User: How does this starting minibinder sit on its target, a peptidase C39-like domain-containing protein from a Candidatus Saccharibacteria bacterium?

Target: MKTFNVPFVGNDENPSDKCVPAVMAMVLGYFMPQRKFTMQGVEELCGYVSGMGTWKAQMMLSLDELGFQTHWIEDFDQRQFAANPKEYLATVLDKEALDWQIENSNLPLEADRVKRYLAKGLPLEQRRGTRKDIQNFLDDGWLVMLEVNENAIAGIPGYLGHVVLVIGYDETNVTIHNPDGNNGNKPNQVVTWELLEQAWKEFGNSYSIFAFKRA

Starting design: GFMRRVKVTNKDYRRLISDNNVQIALFSKLAAEAAEAGDIDAYKNFSSQLADHLTARDYNLDKLEKRLDAGITDDDDDDDEDNYVESEIPGF

Predicted structure:
Amino acid sequence: MKTFNVPFVGNDENPSDKCVPAVMAMVLGYFMPQRKFTMQGVEELCGYVSGMGTWKAQMMLSLDELGFQTHWIEDFDQRQFAANPKEYLATVLDKEALDWQIENSNLPLEADRVKRYLAKGLPLEQRRGTRKDIQNFLDDGWLVMLEVNENAIAGIPGYLGHVVLVIGYDETNVTIHNPDGNNGNKPNQVVTWELLEQAWKEFGNSYSIFAFKRA
Amino acid sequence: GFMRRVKVTNKDYRRLISDNNVQIALFSKLAAEAAEAGDIDAYKNFSSQLADHLTARDYNLDKLEKRLDAGITDDDDDDDEDNYVESEIPGF
Repeated sequence: MKTFNVPFVGNDENPSDKCVPAVMAMVLGYFMPQRKFTMQGVEELCGYVSGMGTWKAQMMLSLDELGFQTHWIEDFDQRQFAANPKEYLATVLDKEALDWQIENSNLPLEADRVKRYLAKGLPLEQRRGTRKDIQNFLDDGWLVMLEVNENAIAGIPGYLGHVVLVIGYDETNVTIHNPDGNNGNKPNQVVTWELLEQAWKEFGNSYSIFAFKRA
Repeated sequence: GFMRRVKVTNKDYRRLISDNNVQIALFSKLAAEAAEAGDIDAYKNFSSQLADHLTARDYNLDKLEKRLDAGITDDDDDDDEDNYVESEIPGF
């Protein structure tokens, strides 16, 4: 059994699009308890823009600048994305998803953020994450953010892209902080590994890991 | 995000109901353990989560039963709006 005592930060806005800032605030509050961060400041640090999805490269860059170790596992060619974002996305997304991203993301900016991450030589692996990876990170004192289908966690049909913070586990279950403004904030939510893994699989780019530690 | 209509199949509903049942069993056990320990706050928390999963299962059972009663199969190309839910487009 591994458990972290992480103060919860919720996603109380409507529309509910601040799950990444909420997770970042929880990570900062756990590792830097003596330093105060406003929610607006955290939003700026992660590159949050109202009405748009929040990609994760800026959060990773900001945590590195604040003295965090970071580790990024994703089955996605970050070098190709950084060089030719639209062209690369066309190889991994269907047309509907691609058109949505072109319209609703600042792809040149996100590519530049990934380019900066790569230029810093920060830890990055091009592969799918596993349950064992999550367990190893937590055992080593890292907090872990996962991208999931929130509706799978809730047990209802459909897809809602979302992030959760993993704060503990045992052989059967995982404890997460779930800043879910649409289905209600759920601190210390317990789910089975199988349910978490299903939700993790169902995210648009399955099985990504974002891990954070600060000495 | 941008919403679209996605088809939900009998297979999808059966999977969701299976997931609902696993979570119901988990929280039934945790709530009972909290009650036995006299831990009122844990009991309320686990009972609330149990209620959420029961509600989700009721929704999924109702949807599946209506589809089966109507003779709808997963090979059906019918554009009946009852076969669709709103969903975000999967993305980053």

Reply: Binder Val8, Leu16, Tyr59 and Val85 gather around target Pro157, while Asn20 and Asn60 hydrogen-bond to the backbone of target Gly155. The binder's first helix runs past target Val190, Thr192 and Leu195, and its second strand pairs with target Tyr159 through Glu88. All structures and binding effects here come from computation, not measurement.

User: Taking this as the template, what does Q49R+D52G do? In the binder's second helix, Gln49 grazes target Asn188, Gln189 and Val190, and Asp52 grazes Lys186.

Reply: Predicted binding is weaker. Arg49 lies against target Lys186 and Gln189, while Gly52 makes no lasting contact. Positive charge beside a lysine may be unwelcome, and glycine may loosen the helix, but the effects cannot be separated.

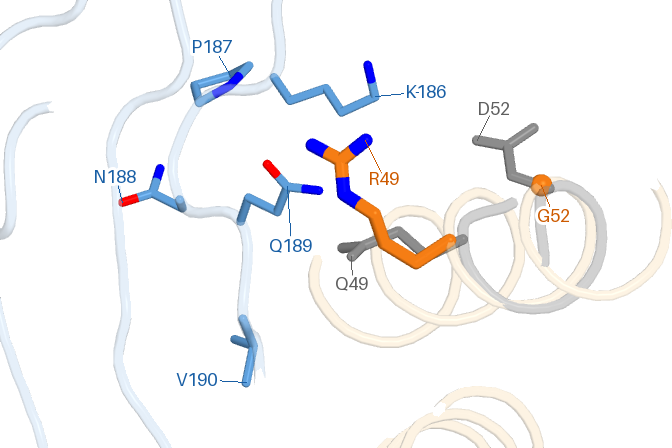
Q49R+D52G near target Lys186, Gln189 and Val190, with old side chains gray, new ones orange and target residues blue. The close-ups each come from a single predicted structure, whose polar contacts are dashed; the text follows the consensus of the predictions, so the two can differ.

User: What about S87E+F92A? Binder Ser87 touches target Gly158 and hydrogen-bonds to the Tyr159 backbone; the terminal Phe92 rests on target Trp55, Phe76, Leu89 and Asn205.

Reply: Predicted binding is about the same. Glu87 keeps the serine's contacts and also leans on Tyr159, while Ala92 meets target Trp100 instead. The terminal ring's contacts seem dispensable in this pairing. Neither mutation is kept.

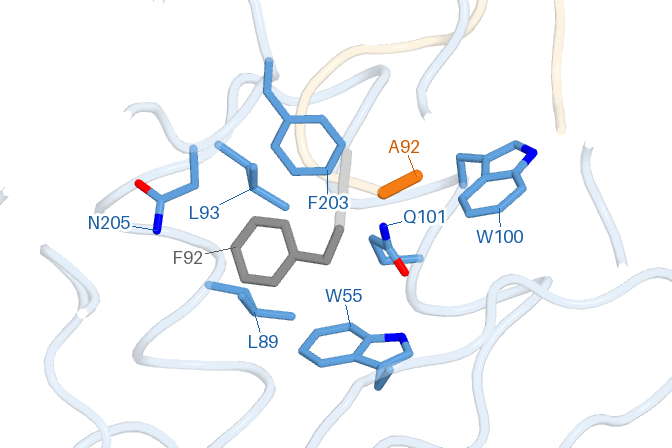
F92A with target residues including Trp55, Leu89, Trp100 and Asn205.

User: And S87E alone, at that strand position beside target Gly158 and Tyr159?

Reply: It is computed to be neutral. Glu87 again touches both and retains the backbone hydrogen bond, so the strand probably accommodates either side chain.

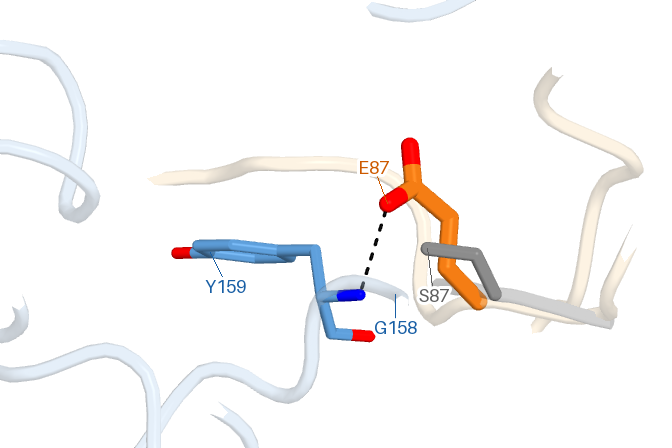
S87E beside target Gly158 and Tyr159.

User: How does F2G+V85I fare? Binder Phe2, in a loop, lies on target Trp100, and Val85, in the second strand, on Pro157.

Reply: This candidate is expected to enhance affinity and becomes the template. Gly2 only brushes Trp100, and Ile85 stays on Pro157. Elsewhere, binder Phe46 gains contact with target Val190, and Asp52 with Asn183. The larger isoleucine may cover the proline better, or glycine may let the binder settle differently; neither is tested alone.

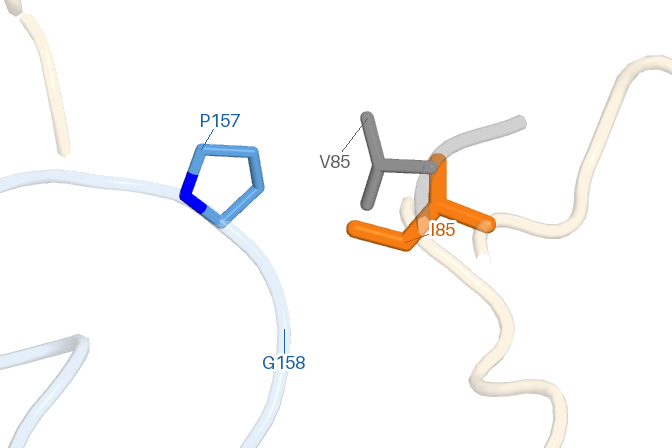
V85I beside target Pro157 and Gly158.

User: What happens with I89S+F92E in the binder's tail? Ile89 contacts target Trp100, and Phe92 now sits against Leu93 and Gly204.

Reply: The pair is computed to be unfavorable and is dropped. Ser89 still meets Trp100, but Glu92 only skims target Trp55, Glu147 and Phe203, and the newly gained contacts of binder Phe46 and Asp52 disappear. Polar side chains plausibly suit this largely hydrophobic patch poorly, though either mutation could be responsible.

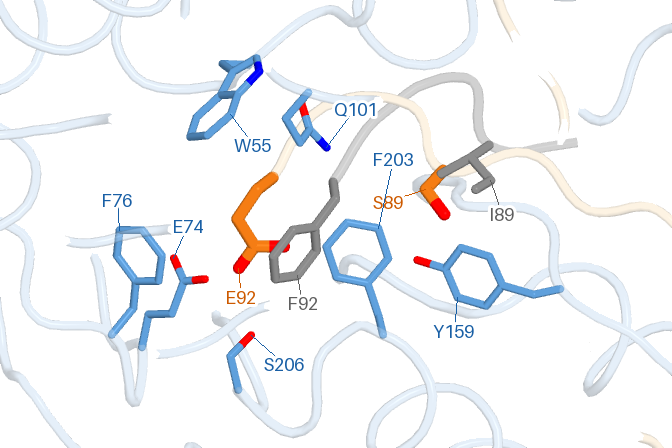
I89S+F92E with target residues including Trp55, Phe76, Tyr159 and Phe203.

User: What of F27L? Phe27, in the binder's first helix, rests against target Val190.

Reply: Predicted binding is stronger, and F27L joins the template. Leu27 itself hardly reaches Val190, but binder Gln23 now contacts target Val191, and Gln49 hydrogen-bonds to the backbones of Asn188 and Val190. Removing the bulky ring probably lets both helices seat more closely, so the gain would come through the neighbors.

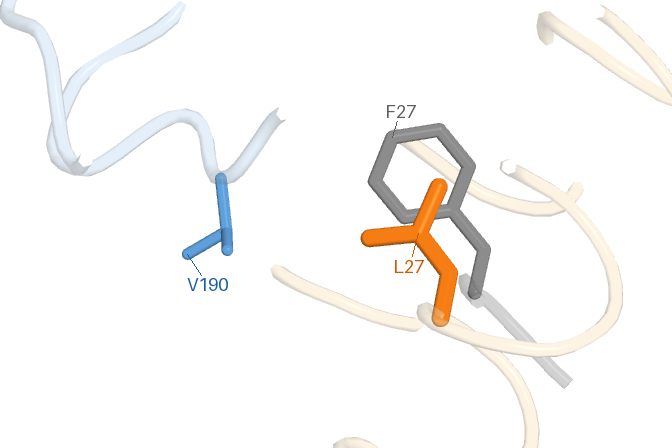
F27L next to target Val190.

User: How about D19N+H53Q? Binder Asp19 touches target Leu195; His53 hydrogen-bonds to the Ile153 backbone and leans on Ala154.

Reply: No clear change in affinity is predicted, so the template stands. Asn19 stays on Leu195 and bonds to target Gln198, while Gln53 bonds to the backbones of Ile153 and Ala154. Extra hydrogen bonds may gain little when they merely replace bonds to water.

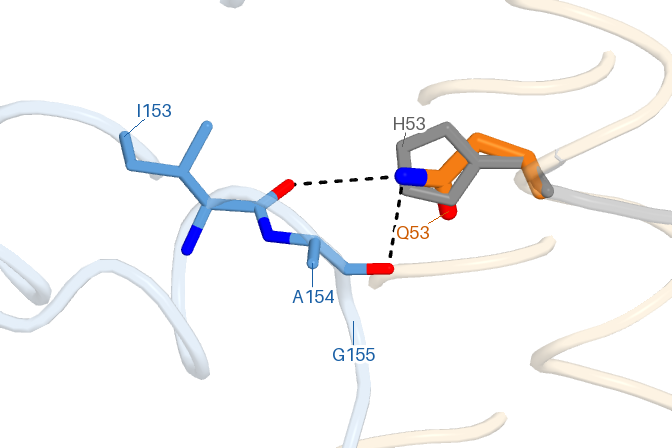
H53Q beside target Ile153, Ala154 and Gly155.

User: What does F46K do? Phe46, in the binder's second helix, lies on target Val190.

Reply: Its computed effect is negligible. Lys46 hydrogen-bonds to the backbone of target Asn188, while binder Asn45 loses its bond there. The new contact may simply offset those given up.

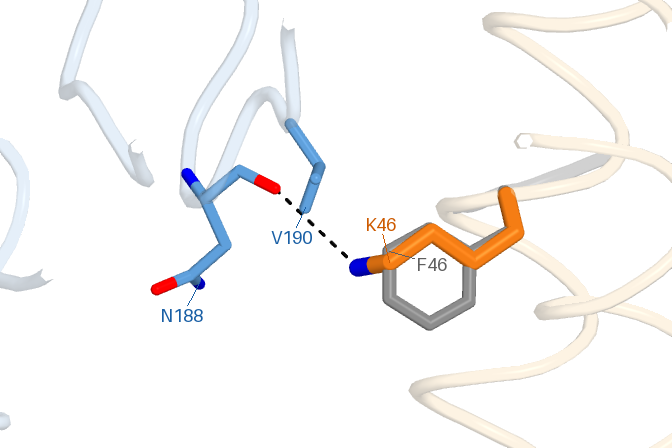
F46K near target Asn188 and Val190.

User: And N21T+H53Q? Binder Asn21 has no regular partner on the target, while His53 meets Ile153 and Ala154.

Reply: Predicted binding holds level. Thr21 also stays clear of the target, and Gln53 bonds to both backbones, apparently standing in for histidine.

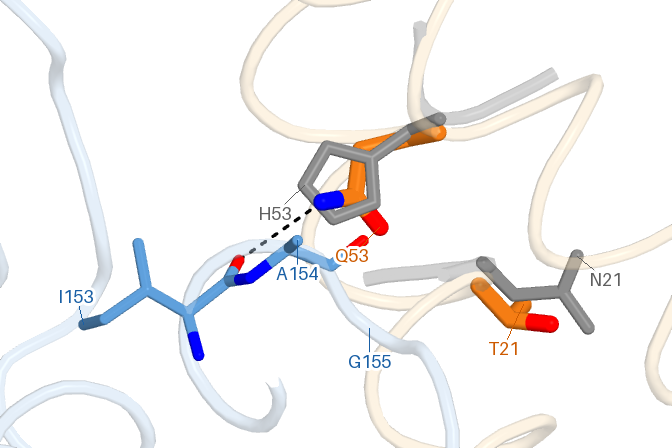
The N21T+H53Q candidate, with target Ile153, Ala154 and Gly155.

User: What if the pair is V22I+H53Q? Binder Val22 just reaches target Thr192, and His53 has those same partners.

Reply: Affinity is expected to stay similar. Ile22 is equally marginal at Thr192, and Gln53 repeats its backbone bonds. The added carbon seems to find little to cover.

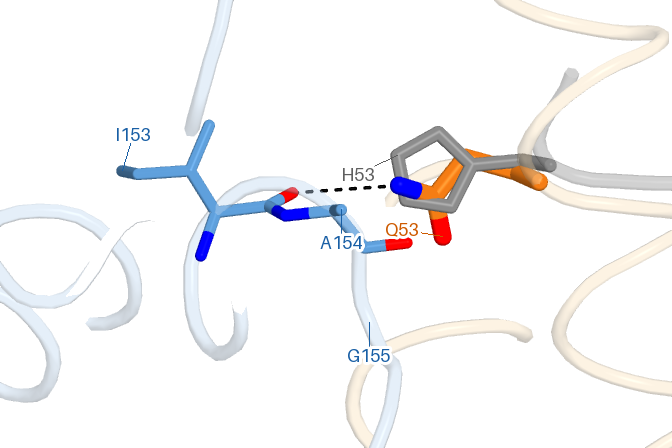
H53Q from this pair, facing target Ile153, Ala154 and Gly155.

User: What does H53Q do by itself to that contact with target Ile153 and Ala154?

Reply: It is computed to be neutral, and the template keeps His53. Glutamine bonds to both backbones, suggesting that either hydrogen-bond donor serves here.

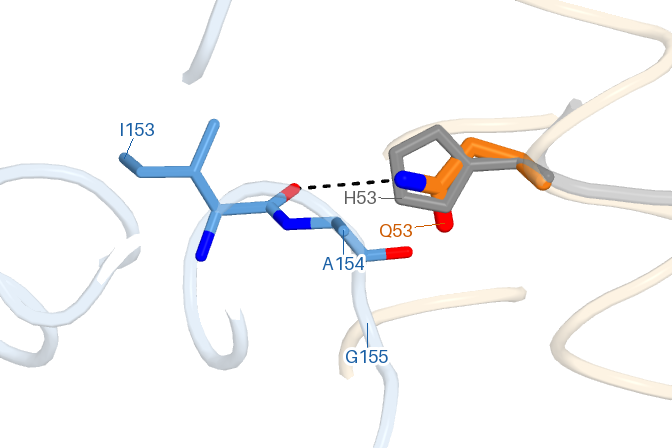
H53Q alone, with target Ile153, Ala154 and Gly155.

User: How does Q23R+D52S fare? Binder Gln23 hydrogen-bonds to the backbones of target Val190 and Thr192 and touches Val191 and Leu195. Asp52 now forms a salt bridge with Lys186.

Reply: Predicted binding is much weaker, and the candidate is dropped. Arg23 still touches Leu195 but bonds to the backbone of target Ala152 instead, while Ser52 scarcely reaches Lys186. Binder Arg15 also loses its salt bridge to target Glu202, Asp19 its contact with Leu195, and His53 its bond to Ile153.

Glutamine's amide can both donate and accept hydrogen bonds, whereas the longer arginine side chain only donates and may push the helix out of place. The lost charge at position 52 could matter too.

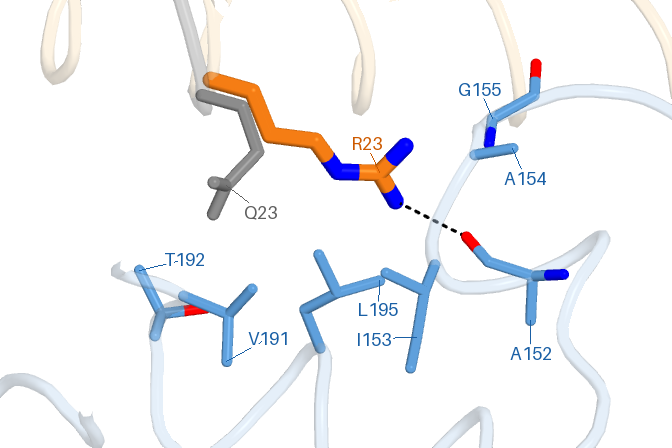
Q23R among target residues including Ala152, Val191, Thr192 and Leu195.

User: What about D19N+V22I, both in the binder's first helix? Asp19 rests on target Leu195, and Val22 brushes Thr192.

Reply: The predictions show little difference. Both contacts persist, and Asn19 bonds to target Gln198, but binder Arg15 loses its salt bridge with Glu202. That gain and loss may balance, or both may be minor.

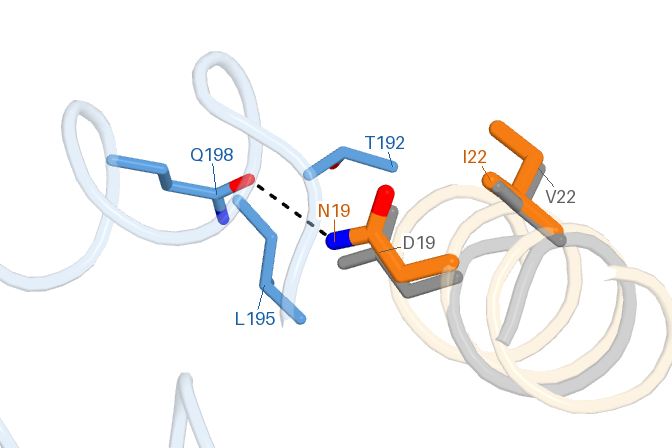
D19N+V22I near target Thr192, Leu195 and Gln198.

User: And D19N alone, where the aspartate meets target Leu195?

Reply: Expected affinity is essentially unchanged. Asn19 stays on Leu195, this time without the Gln198 bond. The negative charge appears unnecessary here.

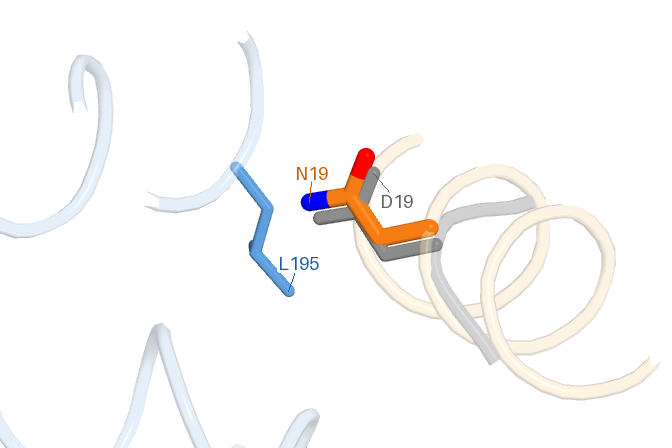
D19N beside target Leu195.

User: What does T55K do? Thr55, in the binder's second helix, makes no lasting target contact.

Reply: Predicted binding stays where it is. Lys55 finds no partner either, so its charge probably faces solvent.

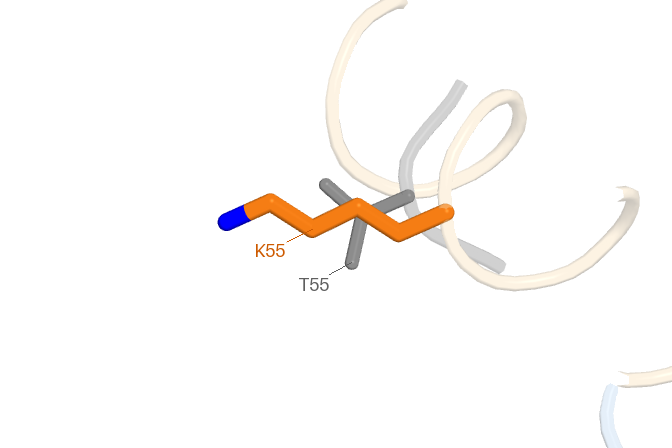
T55K, with no target residue close enough to be drawn.

User: How about I40T? Binder Ile40, in the same helix, also lacks a steady target contact.

Reply: The mutation is computed to make no real difference. Thr40 remains off the interface, which likely explains why its added polarity goes unnoticed.

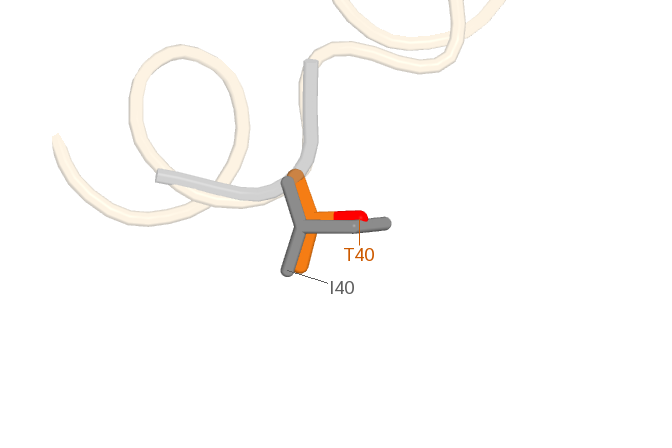
I40T, with no target residue near enough to show.

User: And V22I alone, where the binder's valine grazes target Thr192?

Reply: No appreciable shift in affinity is expected, and the template stays. Ile22 still only grazes Thr192, consistent with a position at the rim of the interface.

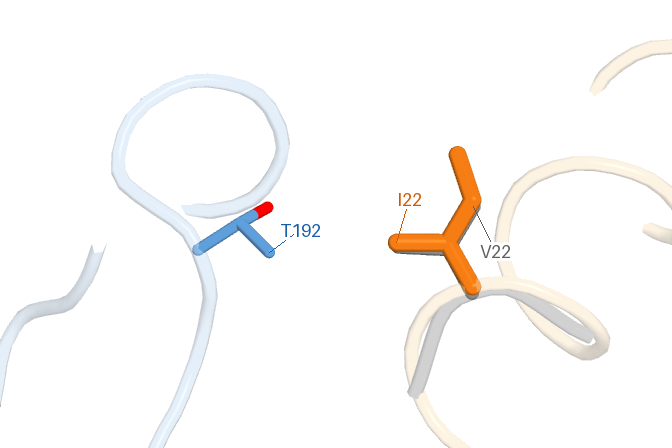
V22I next to target Thr192.

User: Which design comes out best overall?

Reply: The template carrying F2G+F27L+V85I. Its predicted binding is much stronger than the starting design's, and its interface is modelled with confidence.

Final design: GGMRRVKVTNKDYRRLISDNNVQIALLSKLAAEAAEAGDIDAYKNFSSQLADHLTARDYNLDKLEKRLDAGITDDDDDDDEDNYIESEIPGF

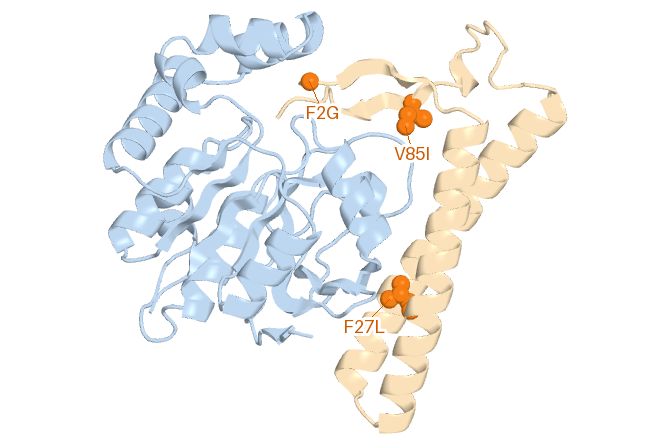
The final complex, with the target pale blue, the binder pale orange and side chains that differ from the start as orange spheres.

User: So what does this target want from a binder?

Reply: The predictions favor hydrophobic cover around target Pro157, from binder Val8, Leu16, Tyr59 and Ile85, together with polar side chains that reach exposed target backbone. Binder Asn20 and Asn60 meet Gly155, Gln23 meets Val190 and Thr192, and Gln49 meets Asn188 and Val190. Binder Glu88 pairs with target Tyr159, and Ile89 covers Trp100. Salt bridges join binder Arg4, Arg15 and Asp52 to target Glu96, Glu202 and Lys186, respectively. Many of these roles are inferred from contacts alone.

The clearest single preference is leucine over phenylalanine at binder position 27, apparently leaving room near target Val190. Glycine at 2 with isoleucine at 85 is favored as a pair. Histidine or glutamine serves at 53, and the mutations at 19, 21, 22, 40, 46, 55 and 87 bring no predicted gain.

The predictions argue against arginine at 23 or 49 combined with loss of Asp52, and against making both 89 and 92 polar. Above all, they favor keeping Gln23 and Asp52, whose joint replacement carries the largest computed penalty.